# Substitutions in a minibinder against an Aeromonas integrase

The target was an integrase from Aeromonas, possibly a single domain of the full protein. Its site was mostly helical, with exposed hydrophobic side chains lying among arginines and acidic residues.

Target sequence: MSKINEGFVKRNQNSWVAVYLDYRVAYSENRFGAMAEHLANRALTRLKSGTYDPDREDMMLRHSWPMRDAIVPLGISIGQLRHWMLTGTIEGKPITPPRRDTKGVDRISGCELIMAMERLTIARAK

The 90-residue starting minibinder: MEDMDREDFRRIRERAKRRSPKEALDYVFDELRRIAREYLPPSADRAAEAYLERARAAAGELDLDEISMGQVALFFIFKFSTLVTLYDMQ

This is the structural model for those sequences.
Amino acid sequence: MSKINEGFVKRNQNSWVAVYLDYRVAYSENRFGAMAEHLANRALTRLKSGTYDPDREDMMLRHSWPMRDAIVPLGISIGQLRHWMLTGTIEGKPITPPRRDTKGVDRISGCELIMAMERLTIARAK
Amino acid sequence: MEDMDREDFRRIRERAKRRSPKEALDYVFDELRRIAREYLPPSADRAAEAYLERARAAAGELDLDEISMGQVALFFIFKFSTLVTLYDMQ
């Protein structure tokens, strides 16, 4: 298989770019930090399967979610949510918790939630 | 899931407007279940069912009298995204 049929992810200065056929989707490290690479790989997979939807993605990435309500998209209990925030694990798997500052965290960003959901979904499917 | 577009999102939001948040959650989970069965290959059936069952059980821990319709719509969008992930793993 040629590289064109598989696509790829590359780094361009402070951005990660998913490249597939004539599609280019970029994620800035200034906005997403270390998550930018994961988002680019996620986008590549979806471009290849024909499931990439930029409007739905934008809606998810622009919204934040009350932390307590994140249990539904994650499919976990309140106790597991509390454990996750304290230990960085869900069901024994290391899953990056939301960034905290000195004021604590009342909300989770769409990006943080997508990352956690994706990692947990993959872990549970195995 | 070759034909998953934003019309599903609009349809969910429009139909949910005529329901209480509790009824809208039931509708959202019914729609997610229908989508999973119609679009995911049989090899993903157990993962999708377990995934949706966990999410529905988690919803039971929320104060449904205080949840907004906007939050219900976001439940659909986020859970739909993870169904796409299950599809992509096949």
């Amino acid at each position: 298989m040629s590289k064109i049929n598989e696509g790829f992810v590359k780094r361009n200065q402070n951005s990660w770019v998913a490249v597939y056929l004539d599609y280019r989707v970029a994620y800035s490290e200034n906005r997403f930090g270390a998550m930018a690479e994961h988002l680019a790989n996620r986008a590549l997979t979806r471009l290849k399967s024909g499931t990439y939807d930029p409007d739905r993605e934008d809606m998810m990435l622009r919204h934040s979610w009350p932390m307590r309500d994140a249990i539904v998209p994650l499919g976990i209990s309140i106790g597991q949510l509390r454990h996750w925030m304290l230990t960085g694990t869900i069901e024994g798997k290391p899953i990056t918790p939301p960034r905290r500052d000195t004021k604590g965290v009342d909300r989770i960003s769409g990006c943080e939630l997508i990352m956690a959901m994706e990692r947990l979904t993959i872990a549970r499917a195995k | 899931m070759e034909d998953m577009d934003r019309e599903d999102f609009r349809r969910i939001r429009e139909r949910a407007k005529r329901r209480s948040p509790k009824e809208a959650l039931d509708y959202v989970f019914d729609e997610l279940r229908r989508i999973a069965r119609e679009y995911l290959p049989p090899s993903a059936d157990r993962a999708a069912e377990a995934y949706l069952e966990r999410a529905r059980a988690a919803a039971g821990e929320l104060d449904l009298d205080e949840i907004s319709m906007g939050q219900v719509a976001l439940f659909f969008i986020f859970k739909f995204s993870t169904l796409v992930t299950l599809y992509d793993m096949q």

All structures here were predicted, and every outcome came from a computed interface score that no experiment has checked.

At the start, binder helix 3 lay along target I71, V72 and G75, while helix 4 reached target W65, M60 and the arginines R42, R46 and R56. Each mutant was compared with its parent, the best design up to that point. Substituted residues always belong to the binder.

## A58→H and L74→V

Together, A58→H in helix 3 and L74→V in helix 4 were predicted to be strongly deleterious. A58 had fitted against target I71 and G75, while L74 only grazed target H63 and W65. The mutant could not be placed reliably. Histidine may have been too bulky for the alanine's space, but neither substitution was tested alone.

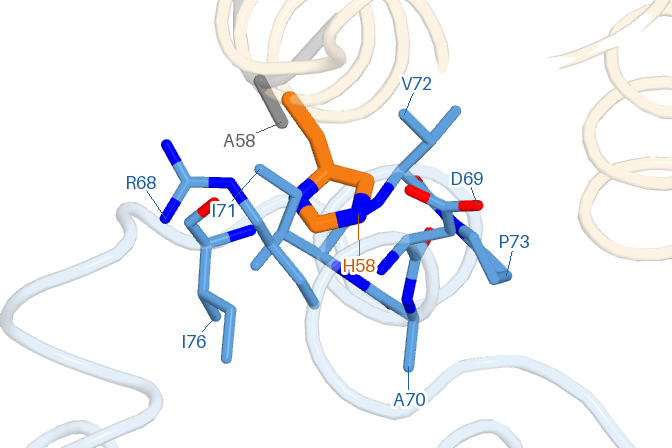
A58→H overlaid on the parent's pose near target I71, V72 and P73, with the old side chain gray, the new one orange and target residues blue. These views use one predicted model apiece and draw its polar contacts as dashes; some don't hold up in repeat predictions, and the text doesn't count them.

## F75→L

The helix 4 mutant F75→L was inferior by the score. Phenylalanine had packed against target W65, whereas leucine merely brushed target V72, and binder L62 lost its contact with target D69. Keeping hydrophobic character apparently did not make up for losing the broad aromatic ring.

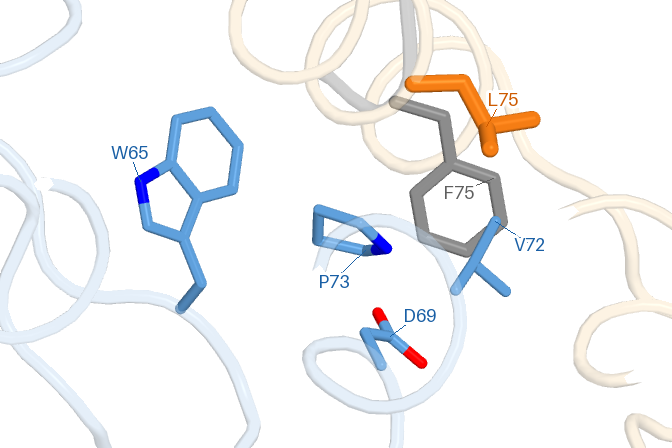
F75→L beside target W65, D69, V72 and P73.

## R54→V

With R54→V in helix 3, the modelled interaction got much weaker. Arginine had rested on target G75 and R124, despite sharing the latter's charge, and the mutant had no dependable pose. Valine is short and branches near the backbone, so it may have cost both reach and helix stability.

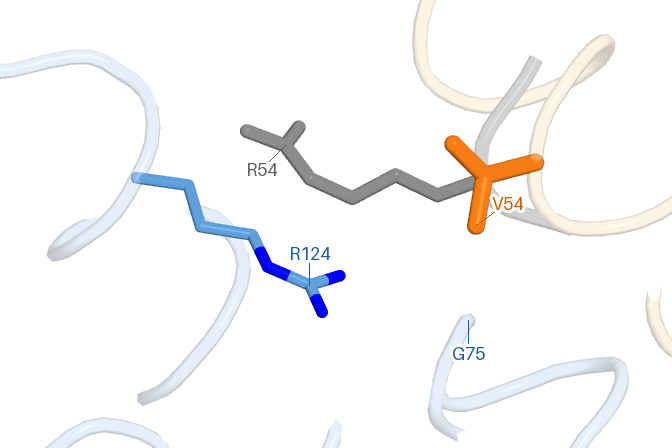
R54→V overlaid on the parent's pose, with target G75 and R124.

## F9→Y, F75→I and F78→L

The calculation disfavored the combination of F9→Y, F75→I and F78→L. In helix 1, Y9 gained only glancing contact with target D53 and R56. L78 kept target M60 and exchanged I114 for W65, P73 and M117, while position 75 moved from target W65 to V72. Binder L62 again lost target D69. The resemblance to F75→L suggested a shared cause without isolating it.

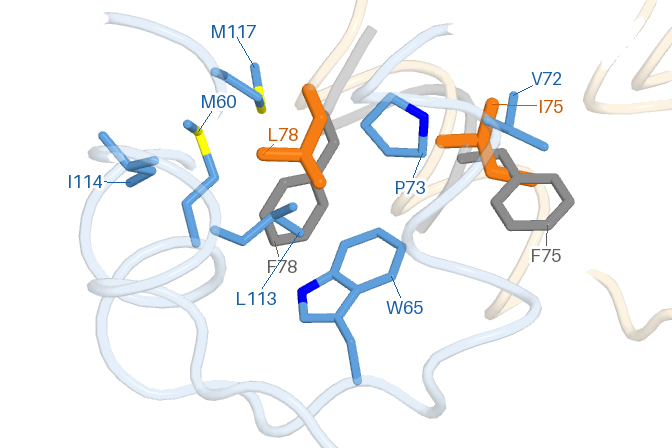
F78→L and F75→I among target M60, W65, V72, P73 and M117.

## A47→V and D88→E

Pairing A47→V in helix 3 with D88→E in helix 4 was predicted to weaken binding. Neither original residue had touched the target consistently, and the mutant's placement was uncertain, so the contacts offered no explanation.

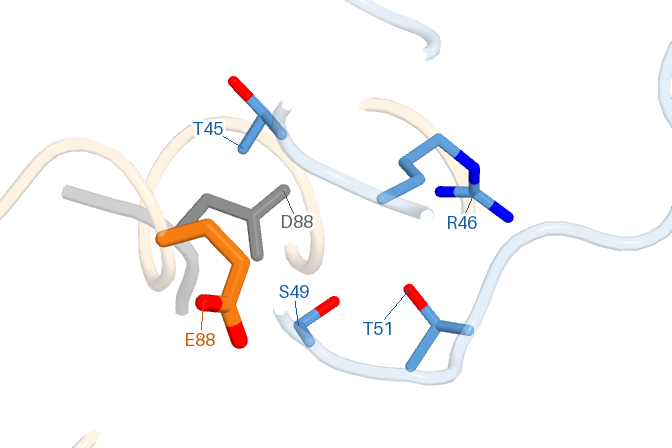
D88→E near target T45, R46, S49 and T51.

## R54→N and V84→D

The mutant carrying R54→N and V84→D was superior by the score and became the parent. In helix 4, V84 had simply packed against target R46. Aspartate kept that contact and added salt bridges to target R46 and R56, a plausible match for this basic patch. N54 retained target G75 but lost both the packing and the like-charge approach to R124. This comparison alone could not divide the credit.

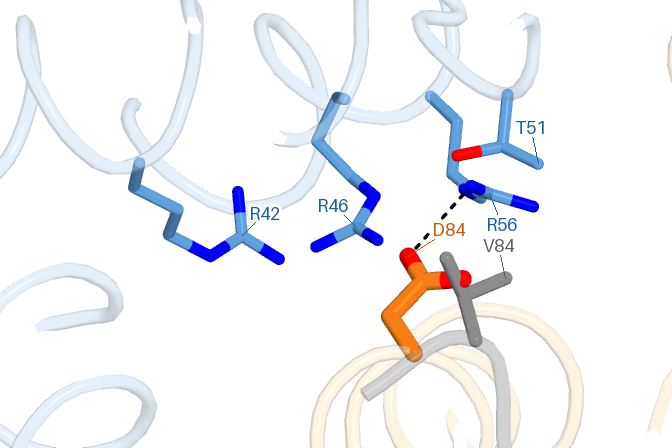
V84→D with target R42, R46, T51 and R56.

## F80→P

F80→P was heavily disfavored by the calculation. The phenylalanine had lain against target R56, and no reliable pose emerged for the mutant. Proline lacks the amide hydrogen needed for helical hydrogen bonding, so it probably distorted helix 4.

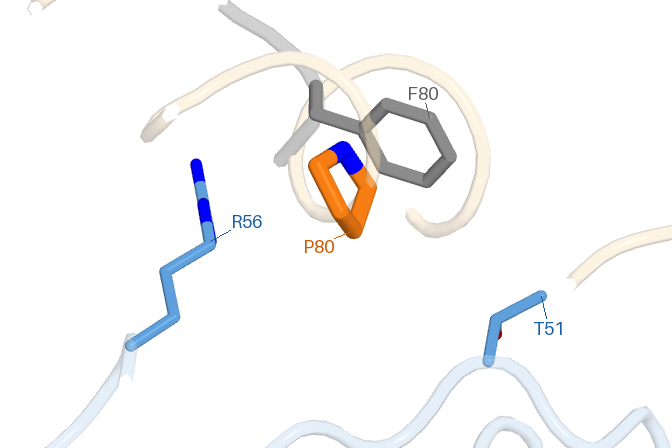
F80→P near target T51 and R56.

## D5→L

The substitution D5→L, in a loop near the binder's N-terminus, was predicted to weaken binding greatly. D5 had formed a salt bridge with target R56, which leucine cannot do. That loss may have mattered, although the mutant's position was too uncertain to interpret.

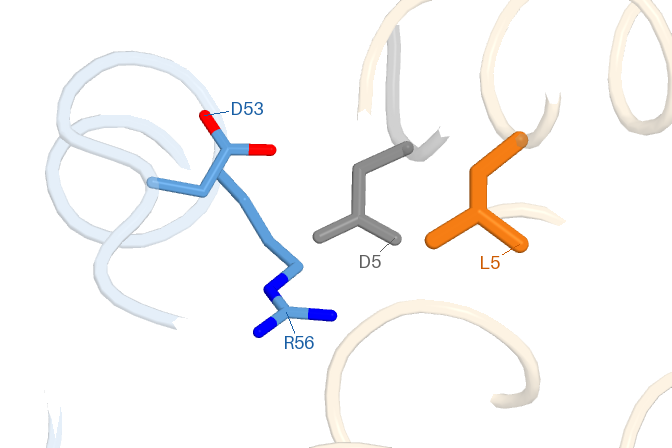
D5→L beside target D53 and R56.

## T85→L

In helix 4, T85→L was far inferior by the score. Leucine kept threonine's contact with target T121 and added E118. Binder A55 gained target V72, but binder L86 lost T121. A larger nonpolar group beside a glutamate may have fitted poorly, a reminder that added contact need not help.

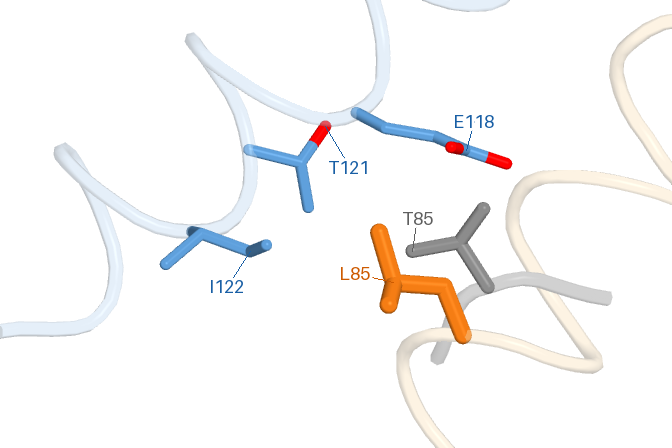
T85→L with target E118, T121 and I122.

## N54→R

The reversion N54→R was predicted to be beneficial and was carried forward. Arginine kept target G75 and recovered its packing on R124, which apparently outweighed the charge repulsion. Binder A55 and L74 gained target V72 and D69, respectively, and binder G70 made a backbone hydrogen bond to target W65. The new parent differed from the start only by V84→D, which isolated that substitution as a predicted gain.

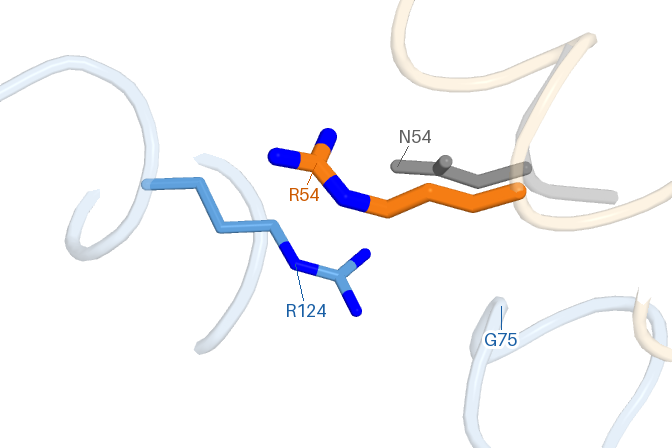
N54→R beside target G75 and R124.

## F80→V and D84→E

When F80→V was combined with D84→E, the modelled interaction got weaker. F80 had packed on target R56 and M60 and made a backbone hydrogen bond to R42, whereas valine scarcely reached R56. E84 bridged target R46 and R56 in place of R42 and R46, and the binder shifted. Either the lost packing or the longer acid could have been responsible.

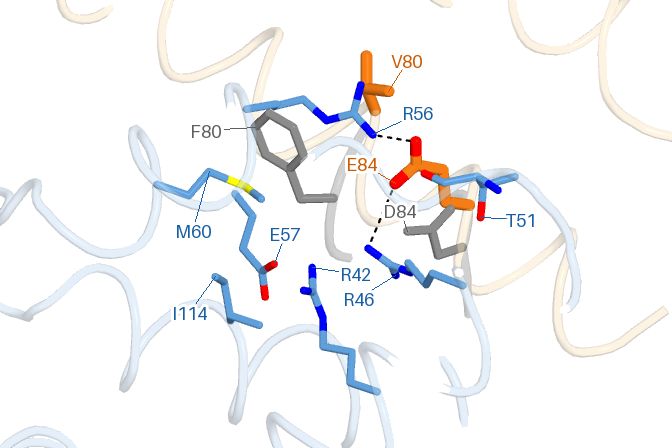
D84→E and F80→V among target R42, R46, T51, R56 and M60.

## I77→R and M89→F

The helix 4 pair I77→R and M89→F was predicted to be deleterious. I77 had occupied a hydrophobic patch formed by target W65, P73, L113, I114 and M117. In the altered pose, arginine lay against target R56 instead. F89 lost methionine's contacts with target I122 and A125. Both substitutions removed nonpolar packing, so either might explain the decline.

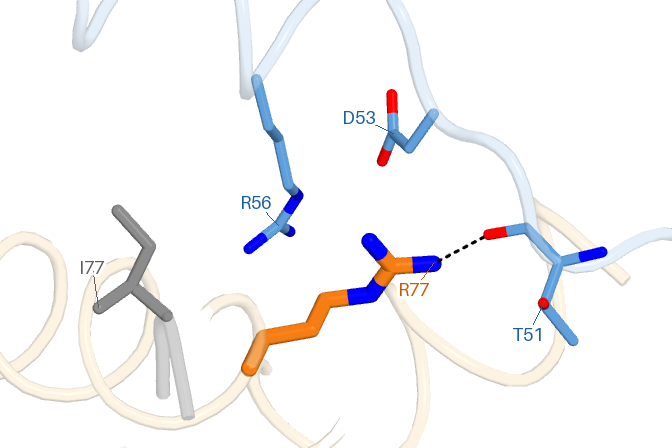
I77→R near target T51, D53 and R56, with the parent overlaid on the new pose.

## S81→D

With S81→D in helix 4, predicted binding weakened sharply. Serine had hydrogen-bonded to the backbone of target I114 and packed against I114 and M117. Aspartate instead formed salt bridges with target R42 and R46 as the binder moved, and binder G70, L74 and F75 lost contacts. In this parent, the new charge pairs apparently did not repay the rearrangement.

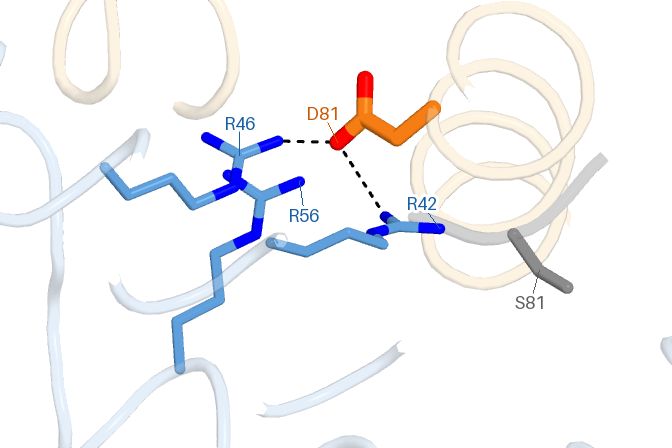
S81→D with target R42, R46 and R56, the parent superimposed on the new pose.

## K79→L

K79→L, also in helix 4, was predicted to strengthen binding, and this mutant became the parent. Lysine had sat near the positive charge of target R56, whereas leucine packed against target V72 in a shifted pose. Binder F9 and A58 gained target R56 and V72, respectively, though binder G70 and L74 gave up some contacts. Relief of repulsion and new hydrophobic packing may both have contributed.

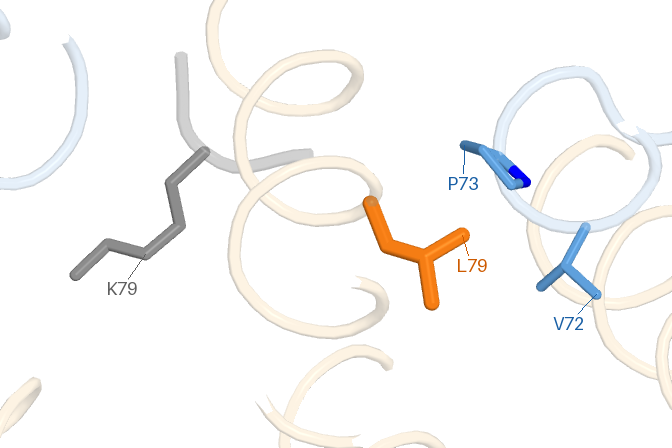
K79→L beside target V72 and P73, with the parent overlaid on the new pose.

## S43→R, S81→D and D88→V

The calculation favored S43→R, S81→D and D88→V together, and all three were kept. In helix 3, R43 hydrogen-bonded to the backbone of target A125, where serine had made no stable contact. V88 stayed against target T45 but gave up a salt bridge to R46. D81 bridged target R42, R46 and R56, although it also approached the negative E118.

In this parent, S81 already contacted target R42 and R46, so aspartate may have fitted without the rearrangement seen earlier. The accompanying substitutions could also have supplied the gain.

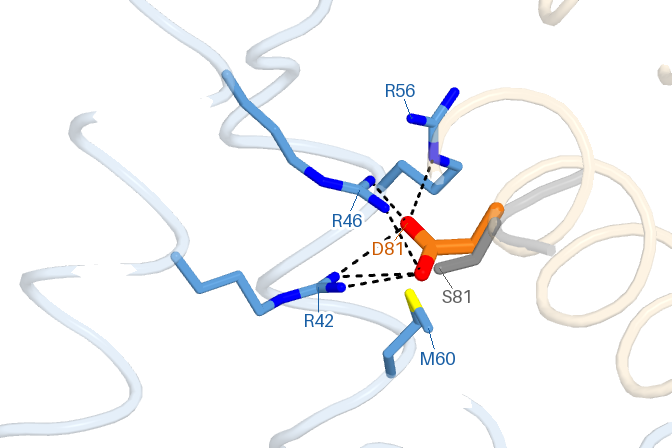
S81→D among target R42, R46, R56 and M60.

## F9→Y, E38→R and F80→S

The set F9→Y, E38→R and F80→S was predicted to be neutral, and the parent was retained. F9 had packed on target R56 and M59, while tyrosine only skimmed R56. Position 38 in helix 2 made no consistent contact either way. S80 replaced packing on target R56 with a hydrogen bond, so losses and gains may have balanced.

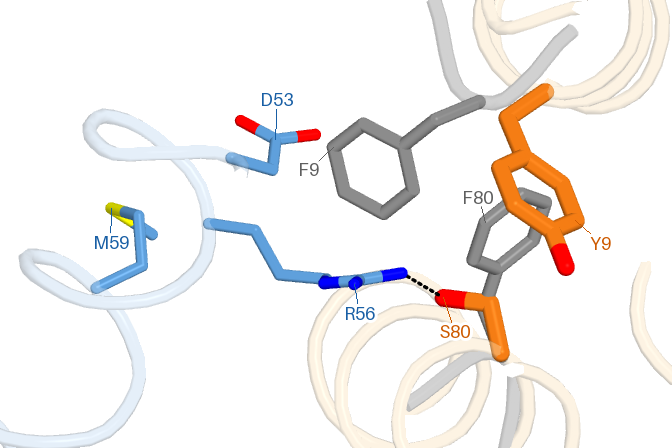
F9→Y and F80→S near target D53, R56 and M59.

## F78→A

F78→A left the modelled interaction essentially unchanged and was not adopted. Alanine still touched target M60, W65, P73 and M117, losing L113. Binder D81 lost its bridge to target R56, while binder L62 regained target V72. The ring seemed dispensable here, perhaps because a methyl group reached most of the same patch.

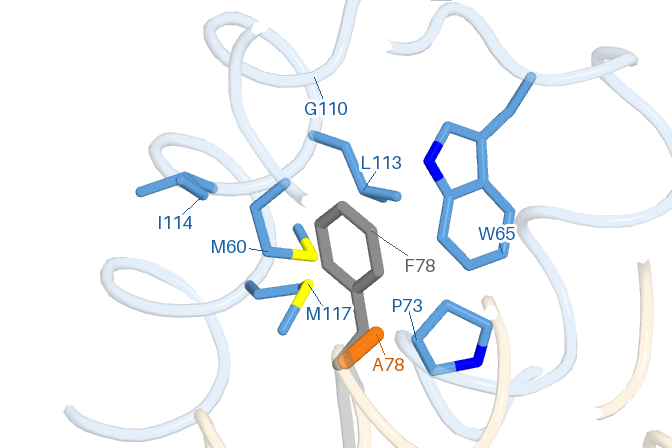
F78→A among target M60, W65, P73, L113 and M117.

## L62→M

The loop substitution L62→M was strongly disfavored by the calculation. Both side chains packed against target I71, so the local contact did not explain the drop. Elsewhere, binder A59, S68 and Q71 gained contacts while F9, R13 and A58 lost some, suggesting that this loop influenced how the helices sat.

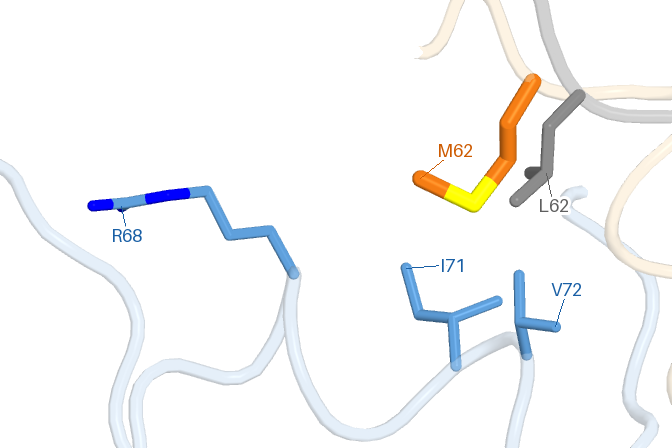
L62→M with target R68, I71 and V72, the parent superimposed on the new pose.

## R6→K and Y87→L

The mutant with R6→K in helix 1 and Y87→L in helix 4 was about equal by the score, so the parent stayed. Lysine kept arginine's packing on target D53 without the salt bridge, and leucine only grazed target T51, where tyrosine had packed. Binder L62 gained target V72. The diminished contacts were perhaps minor, or were offset.

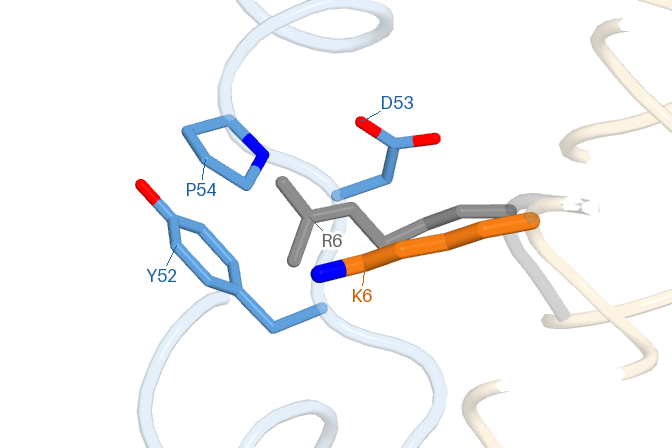
R6→K beside target Y52, D53 and P54.

## The design with S43→R, K79→L, S81→D, V84→D and D88→V

The best design carried these five substitutions. It was far superior to the start by the score, and its interface was predicted with confidence.

Final sequence: MEDMDREDFRRIRERAKRRSPKEALDYVFDELRRIAREYLPPRADRAAEAYLERARAAAGELDLDEISMGQVALFFIFLFDTLDTLYVMQ

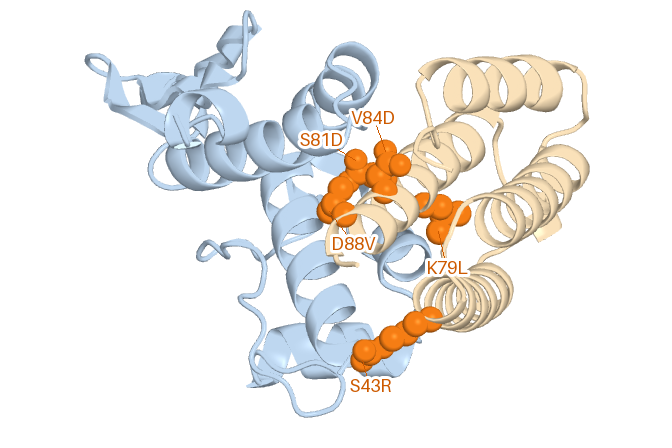
The whole final complex, with the target pale blue, the binder pale orange and side chains that differ from the start as orange spheres.

## What the predictions favored

The predictions favored a helix 4 that presented acids to the target's arginines and nonpolar groups to its hydrophobic surface. The clearest gains were aspartate at binder position 84 and leucine in place of lysine at 79. Aspartate at 81 paired with target R42, R46 and R56, but was favored only in combination, in a parent whose serine already faced that patch.

Binder L74, F75, I77 and F78 covered the surface around target M60, W65, V72 and P73. Phenylalanine was preferred at 75, whereas 78 tolerated alanine. Along helix 3 and the following loop, the calculation favored the long arginine at 54, leucine at 62 and, less certainly, a small residue at 58.

The substitutions to avoid, by these predictions, were proline at 80, leucine at 5 or 85, methionine at 62, valine or asparagine at 54, and possibly arginine at 77.